# Side-chain preferences of a minibinder against a DUF1398 family protein

The target was a DUF1398 family protein from a Deltaproteobacteria bacterium.

Target sequence: MSPEVYAAIHDCAVESSLGKLHFGEVLRRLSAAGVESYHADYRDGHTRYYLPNGDTTAVLLGHEHPPIAEALDADALQEAIRGSQRGDVRYPEFIVRSCAAGCVGYVVWIAGRHVTYFGRRGEQHVERFPASL

Starting binder: MMLSILKFEDDEYIYLIVKLYKDGEVIKEEFKLDISDPEKFKKQMKELEETLRKLLPEVSEEEFEKVLKIVRKFVEEGPEPNGLLIIHIN

A model of the two together, with the target as the first chain:
Amino acid sequence: MSPEVYAAIHDCAVESSLGKLHFGEVLRRLSAAGVESYHADYRDGHTRYYLPNGDTTAVLLGHEHPPIAEALDADALQEAIRGSQRGDVRYPEFIVRSCAAGCVGYVVWIAGRHVTYFGRRGEQHVERFPASL
Amino acid sequence: MMLSILKFEDDEYIYLIVKLYKDGEVIKEEFKLDISDPEKFKKQMKELEETLRKLLPEVSEEEFEKVLKIVRKFVEEGPEPNGLLIIHIN
């Protein structure tokens, strides 16, 4: 992985964690860096980024995740997702709300233009990128 | 406040960029740990730990020990030669 791609991914993660970026801006930066997909696992505290050539890098969280509800609340989750897509909900707030809605993680398929969110029982909620993104 | 540690490793060194985000400010420290010399590595790890203590004076000894354990594991035992550690500290 080139130093420039490595730095772009990690700078994006830092700024997102500080609440400085909305989701569309994250997608633009990661797409420009060549990221194909990324997977967040809230309980394991990892987000792994995948490039088409098989290169990966990870962001590790050294703090506990917010409480995660037992059951997936698809309506509450969708409200948080739509807020994130509009730029009204930044990543720190999104994490709290998605955990409260029972989400344990997600996969962003950048080339596939959608996100799959997972609940504790393998429930799946698929949300496509809006056309404006 | 937020602590970030960016790790990169080659055959001879582990390189760390440590940033503390506090009250709208960013404090940056860089470290170069010699993998080929255990005595130097040990000394350099101690310098990292001392710097972290100075950056986090308001953190209790108990909480600091938790942070330090996570940082050591990330630096010494990380599953990969590169990565980013993020710790939100209250």
């Amino acid at each position: 992985m080139s130093p420039e791609v490595y730095a772009a991914i990690h700078d994006c993660a830092v700024e997102s964690s500080l609440g400085k970026l909305h989701f569309g801006e994250v997608l633009r930066r990661l797409s420009a860096a060549g990221v194909e997909s990324y997977h967040a696992d809230y309980r394991d505290g990892h987000t792994r980024y995948y490039l088409p050539n098989g290169d990966t890098t990870a962001v590790l969280l050294g703090h506990e995740h917010p409480p995660i509800a037992e059951a997936l609340d698809a309506d509450a989750l969708q409200e948080a997702i739509r807020g994130s897509q509009r730029g009204d909900v930044r990543y720190p707030e999104f994490i709290v709300r998605s955990c409260a809605a029972g989400c344990v993680g997600y996969v962003v398929w950048i080339a596939g233009r959608h996100v799959t969110y997972f609940g504790r029982r393998g429930e799946q909620h698929v949300e496509r990128f809006p056309a404006s993104l | 406040m937020m602590l970030s540690i960016l790790k990169f490793e080659d055959d001879e060194y582990i390189y760390l960029i440590v940033k503390l985000y506090k009250d709208g400010e960013v404090i940056k420290e860089e470290f170069k740990l010699d993998i080929s010399d255990p005595e130097k590595f040990k000394k350099q790890m101690k310098e990292l730990e001392e710097t972290l203590r100075k950056l986090l004076p308001e953190v209790s000894e108990e909480e600091f020990e938790k942070v330090l354990k996570i940082v050591r594991k990330f630096v010494e035992e990380g599953p990969e030669p590169n990565g980013l550690l993020i710790i939100h500290i209250n």

All structures and mutation effects described here were computed rather than measured.

## The binder's fourth strand and the loop before it

Design 1 carried Asn82Pro and, computationally, bound more favorably than the starting binder. This loop residue had rested on target Tyr6, whereas the proline lay against target His46, Ala58 and Leu60. Binder Gly83 gained a backbone hydrogen bond with target Ala58, although binder Glu80 lost its salt bridge to target Arg48. The rigid ring may have steadied the entry into the strand. This design became the current lead.

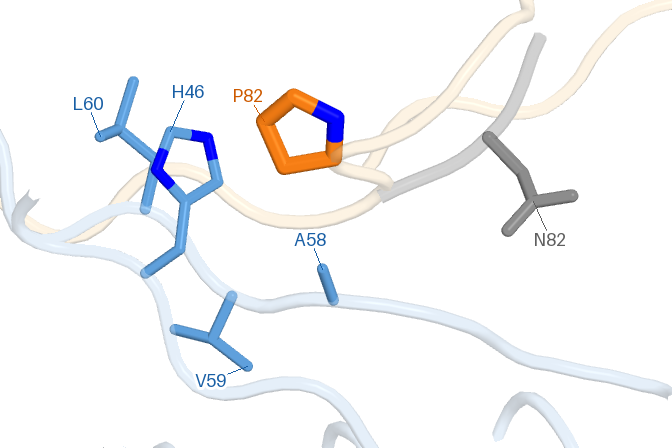
Asn82Pro beside target His46, Ala58, Val59 and Leu60 (blue), with the old side chain gray, the new one orange and the old binder laid onto the new pose. Each close-up shows one of several predicted models, with close polar atoms joined by dashes; the text follows the consensus of the predictions, so the two can differ.

With Leu85Ile in place, design 2 was predicted to engage the target less well than the current lead. The isoleucine kept this strand position's contact with target Leu60 and added target Gly62, while contacts elsewhere were both gained and lost. These changes did not clearly explain the decline, and leucine was retained.

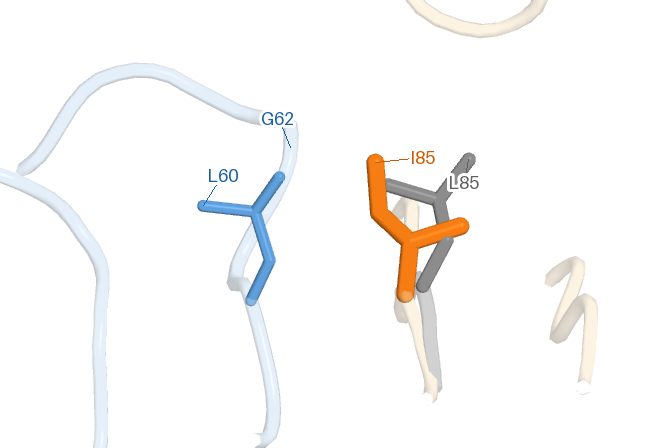
Leu85Ile with target Leu60 and Gly62.

The modeled complex of design 3 suggested that Ile87Val left binding essentially unchanged. The isoleucine had leaned on target Gly62, and the shorter valine only grazed Gly62 and His63, so that contact probably contributed little. The mutation was not kept.

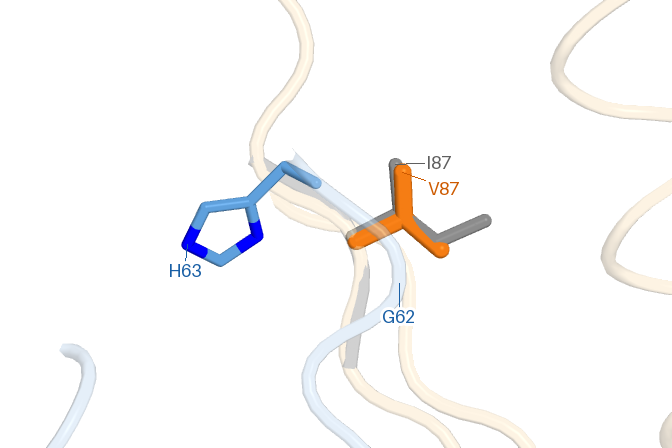
Ile87Val with target Gly62 and His63.

Design 4 combined Tyr21Val, Pro81Asp and Gly83His, which hurt predicted binding severely. In the binder's second strand, valine gave up the tyrosine's contacts with target Val14 and Leu18. Asp81 formed a new salt bridge to target Arg48, and His83 hydrogen-bonded to the same arginine but lost the glycine's backbone pairing with target Ala58. The polar gains apparently could not offset these losses, and the lead stood.

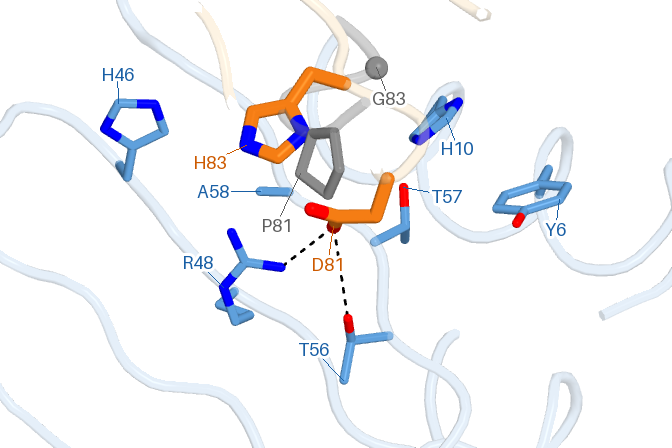
Gly83His and Pro81Asp among target residues including His46, Arg48, Thr57 and Ala58.

Design 5, carrying Phe8Tyr and Gly83Ser, compared favorably with the current lead in computed binding. Tyr8, in the first strand, lost the phenylalanine's contact with target Tyr6, and Ser83 exchanged backbone pairing with target Ala58 for glancing contacts with His10, Thr57 and Ala58. Binder Pro79 settled against target His46 and Ala58, and binder Pro82 against target Tyr6. Reseating of the loop may have helped, but neither mutation could be credited alone. Both were carried forward.

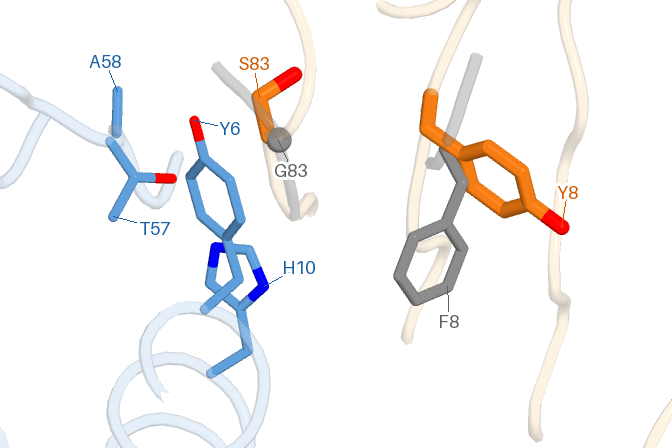
Gly83Ser and Phe8Tyr with target Tyr6, His10, Thr57 and Ala58.

With Leu85Ile and Ile87Lys, design 6 engaged the target less well in the model. Ile85 again added target Gly62 to its contact with Leu60, and Lys87 lay more fully against target Gly62 and His63 than isoleucine had. Binder His88, however, lost its packing against target Ser17 and its backbone hydrogen bond to His63, suggesting a loosened strand end. Design 5 remained the lead.

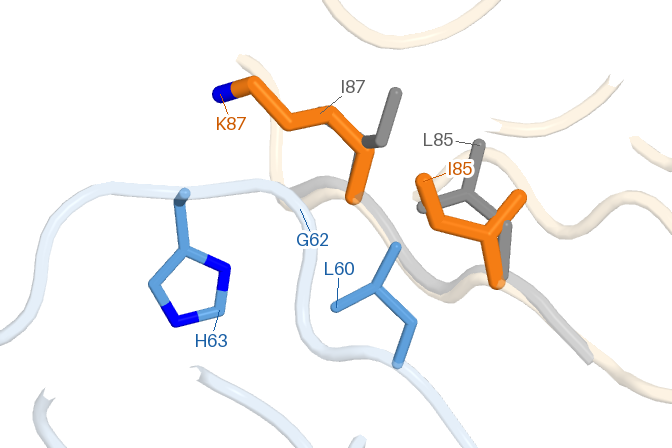
Leu85Ile and Ile87Lys with target Leu60, Gly62 and His63.

## The surface between the target's helix and strand

The model of design 7 indicated that Ile86Tyr greatly loosened binding. The binder's isoleucine had bridged the target's helix (Ala13, Val14, Ser17) and strand (Val59, Leu61). Tyrosine preserved backbone pairing with target Leu60 and Gly62 but lost Ala13 and Val14. Its long, flat ring probably fitted this hollow poorly, and it was discarded.

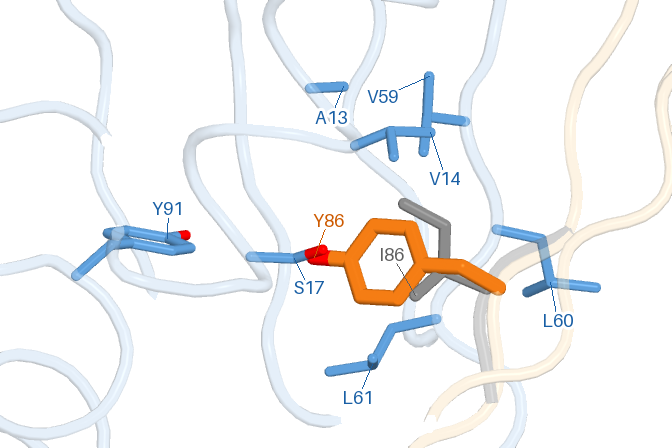
Ile86Tyr among target residues including Ala13, Val14, Ser17, Val59 and Leu61.

Design 8 tested Met2Tyr, Leu84Lys and His88Ala, which together hurt computed binding badly and were dropped. Tyr2 and Ala88 both lost contact with target Ser17. Lys84 kept the leucine's backbone pairing and its contact with target His10, but no longer reached Val59. A charge on this partly nonpolar surface was a plausible cost, though it was not isolated.

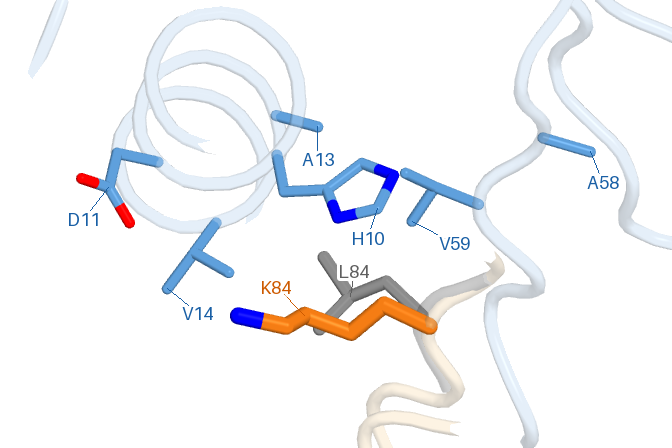
Leu84Lys among target residues including His10, Ala13, Val14 and Val59.

Design 9, with Ile70Val and Ile86Pro, was calculated to bind far less favorably than the current lead. The binder took a different pose, in which Val70, on its second helix, met target Leu60 instead of Gly62, and Pro86 held none of the isoleucine's contacts. Proline lacks the amide hydrogen needed for strand pairing, making it the likelier cause. Neither mutation was kept.

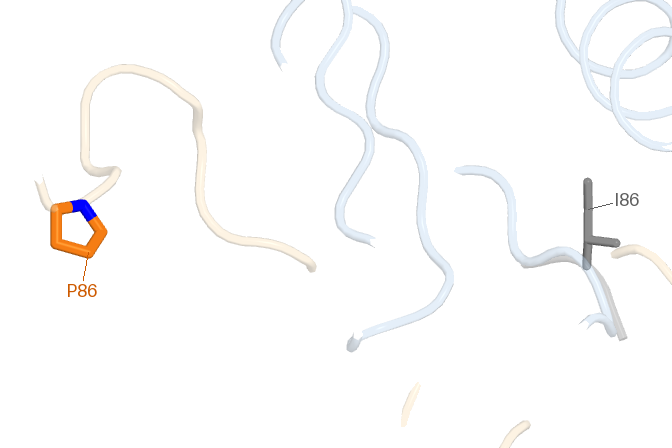
Ile86Pro, with the old binder laid onto the new pose and no target residue near enough to draw.

With Met2Arg, Ser83His and Ile86Met, design 10 was expected to engage the target much more weakly, and it was set aside. Arg2 traded the methionine's contact with target Val14 for a hydrogen bond to the Ser17 backbone. His83 rested on target Ala58, from which binder Pro79 withdrew. Met86 reproduced the isoleucine's contacts, so any cost there was not evident from them.

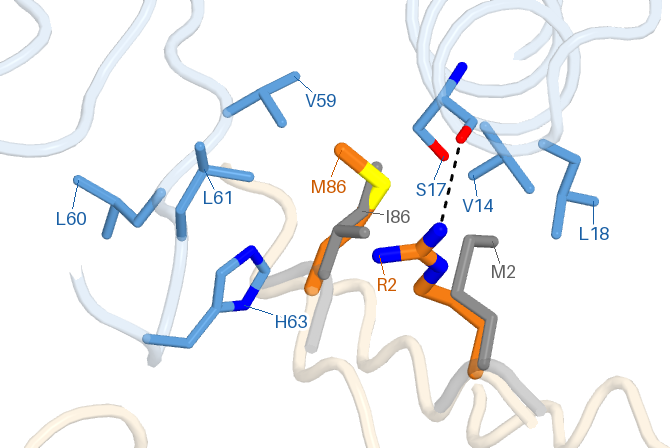
Ile86Met and Met2Arg among target residues including Val14, Ser17, Leu18, Val59 and Leu61.

The modeled complex of design 11 suggested that Met2Asn and His88Arg loosened binding. Asn2 hydrogen-bonded to target Ser17 but left Val14, while Arg88 kept the histidine's hydrogen bonds without its packing against Ser17. Polar contacts seemed a poor substitute for close packing on this helix, and the lead was unchanged.

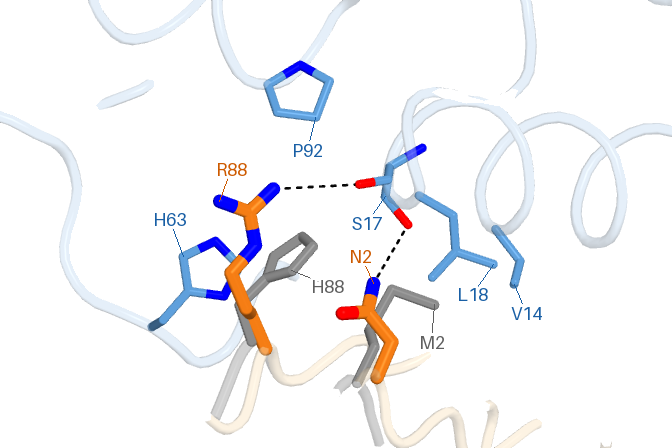
His88Arg and Met2Asn with target Val14, Ser17, Leu18, His63 and Pro92.

## The binder's loop and neighboring strands

Design 12 introduced Met2Leu and Pro79Asp, which hurt predicted binding. Leu2, though nonpolar, also failed to reach target Val14. Asp79 gained a hydrogen bond to target His46 and a salt bridge to Arg48, but lost the proline's contact with Leu60. Either lost contact could have outweighed the polar gains, and both mutations were dropped.

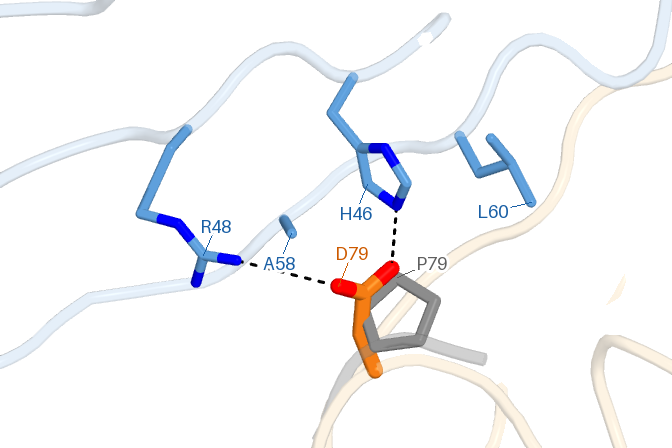
Pro79Asp with target His46, Arg48, Ala58 and Leu60.

Design 13, carrying Tyr21Arg and Pro79Tyr, bound far less favorably in the computation and was not retained. Arg21 kept the tyrosine's contact with target Val14 but not Leu18, and Tyr79 found no lasting partner where proline had met target His46, Ala58 and Leu60. Both flanks of the interface thus appeared to lose packing.

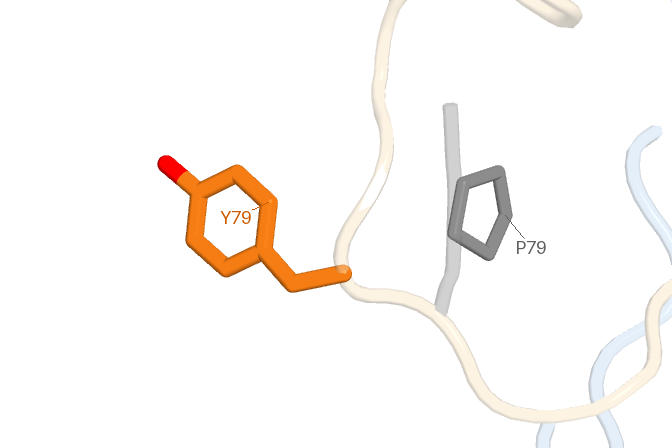
Pro79Tyr, with the old binder laid onto the new pose and no target residue close enough to show.

With Pro82Gln and Leu84Asp, design 14 was modeled as engaging the target much less well. Gln82 kept the proline's contacts with target Tyr6 and Thr57, and Asp84 added hydrogen bonds to target Tyr6 and His10, but binder Pro79 left target His46 and Ala58. A more flexible loop, or a carboxylate sheltered beside target Val59, may have been responsible. Design 5 remained the lead.

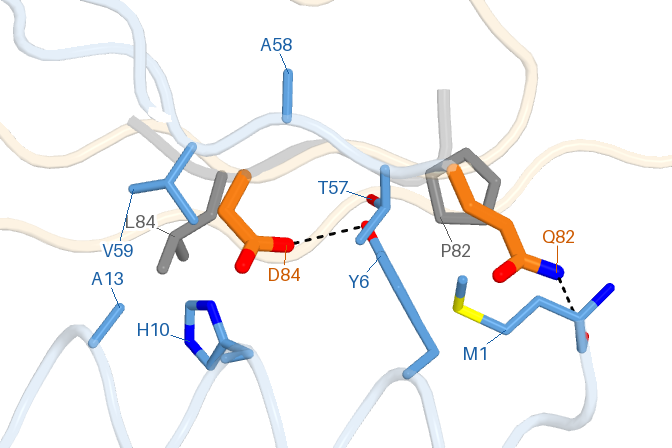
Leu84Asp and Pro82Gln among target residues including Tyr6, His10, Thr57 and Val59.

The model of design 15 suggested that Glu80Asp, Leu85Ile and Ile87Lys tightened binding. Asp80 formed a salt bridge to target Arg48, which the glutamate had not held in the lead, and the pose shifted, with the fourth strand sliding by one residue. Ser83 took over Leu84's place on target His10 and Val59. Ile85 moved from target Leu60 into Ile86's former site against Ala13, Val14 and Val59. Lys87 assumed His88's role, hydrogen-bonding with target Ser17 and His63.

Because design 6 differed only in lacking Glu80Asp, the shorter acid evidently made the difference in this background, perhaps by favoring the new register. All three mutations entered the current lead.

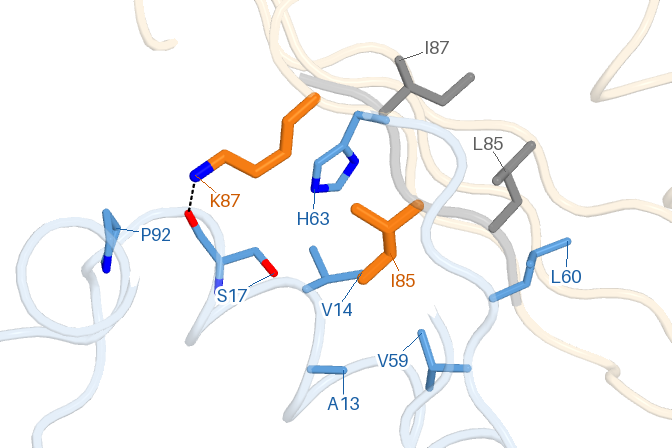
Leu85Ile and Ile87Lys among target residues including Ala13, Val14, Ser17, Val59 and His63.

Design 16 paired Tyr8Leu with Ser83Tyr, which hurt computed binding severely. Leu8 lost the tyrosine's contact with target Pro3 and only brushed Tyr6. Tyr83 reached target Val14 but forfeited the serine's hydrogen bond to His10, while binder Leu6 left target Ala7 and His10. The bulky ring may have pushed the binder away from the helix. Neither mutation was kept.

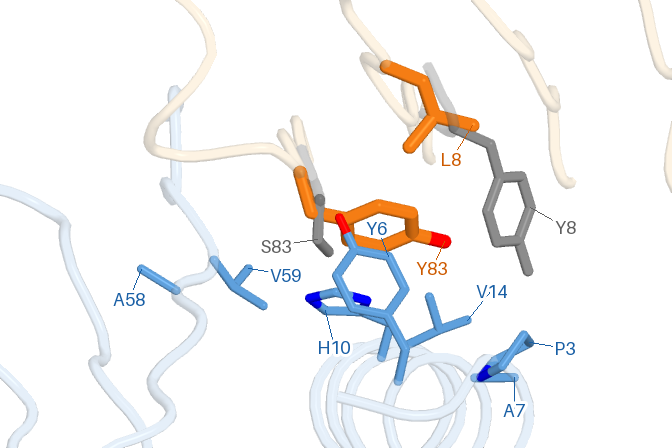
Ser83Tyr and Tyr8Leu among target residues including Pro3, Tyr6, His10, Val14 and Val59.

Design 17, carrying Tyr21Phe, was predicted to bind comparably to the current lead. Both rings covered target Val14 and Leu18, implying that the hydroxyl mattered little. Tyrosine was retained.

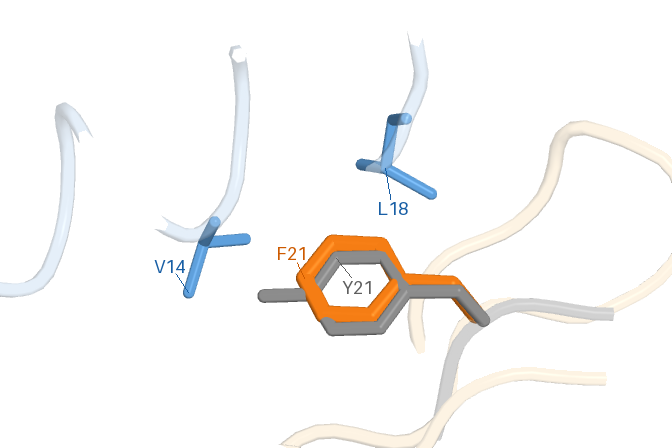
Tyr21Phe with target Val14 and Leu18.

## Requirements of the target surface

Design 15 was the best overall, with a confidently modeled interface and far better predicted binding than the starting binder. It carried Phe8Tyr, Glu80Asp, Asn82Pro, Gly83Ser, Leu85Ile and Ile87Lys.

Final binder: MMLSILKYEDDEYIYLIVKLYKDGEVIKEEFKLDISDPEKFKKQMKELEETLRKLLPEVSEEEFEKVLKIVRKFVEEGPDPPSLIIKHIN

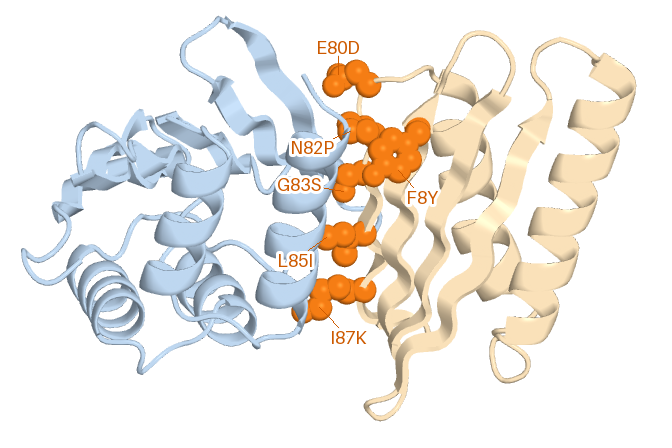
The final complex, with the target pale blue, the binder pale orange and side chains that differ from the start as orange spheres.

The predictions favored a binder strand paired with the backbone of target Leu60 and Gly62, with an isoleucine facing target Ala13, Val14 and Val59. Binder position 86 supplied this residue at first, and position 85 after the shift. Designs with tyrosine, proline or methionine in that site fared much worse, although only tyrosine was tested alone. The neighboring site at target His10 and Val59 accepted Leu84 or, later, Ser83, whereas designs placing a charge or an aromatic ring there fared poorly. At the strand's end, His88 and then Lys87 both packed against target Ser17 and hydrogen-bonded with His63.

Around this core, the models favored covering target Val14 and Leu18 with methionine at binder position 2 and an aromatic ring at 21. In the loop they favored proline at 82 and, together with Ile85 and Lys87, aspartate at 80 facing target Arg48. Salt bridges to that arginine also appeared in several weaker designs, so the predictions argued against adding polar contacts at the expense of nonpolar packing or backbone pairing.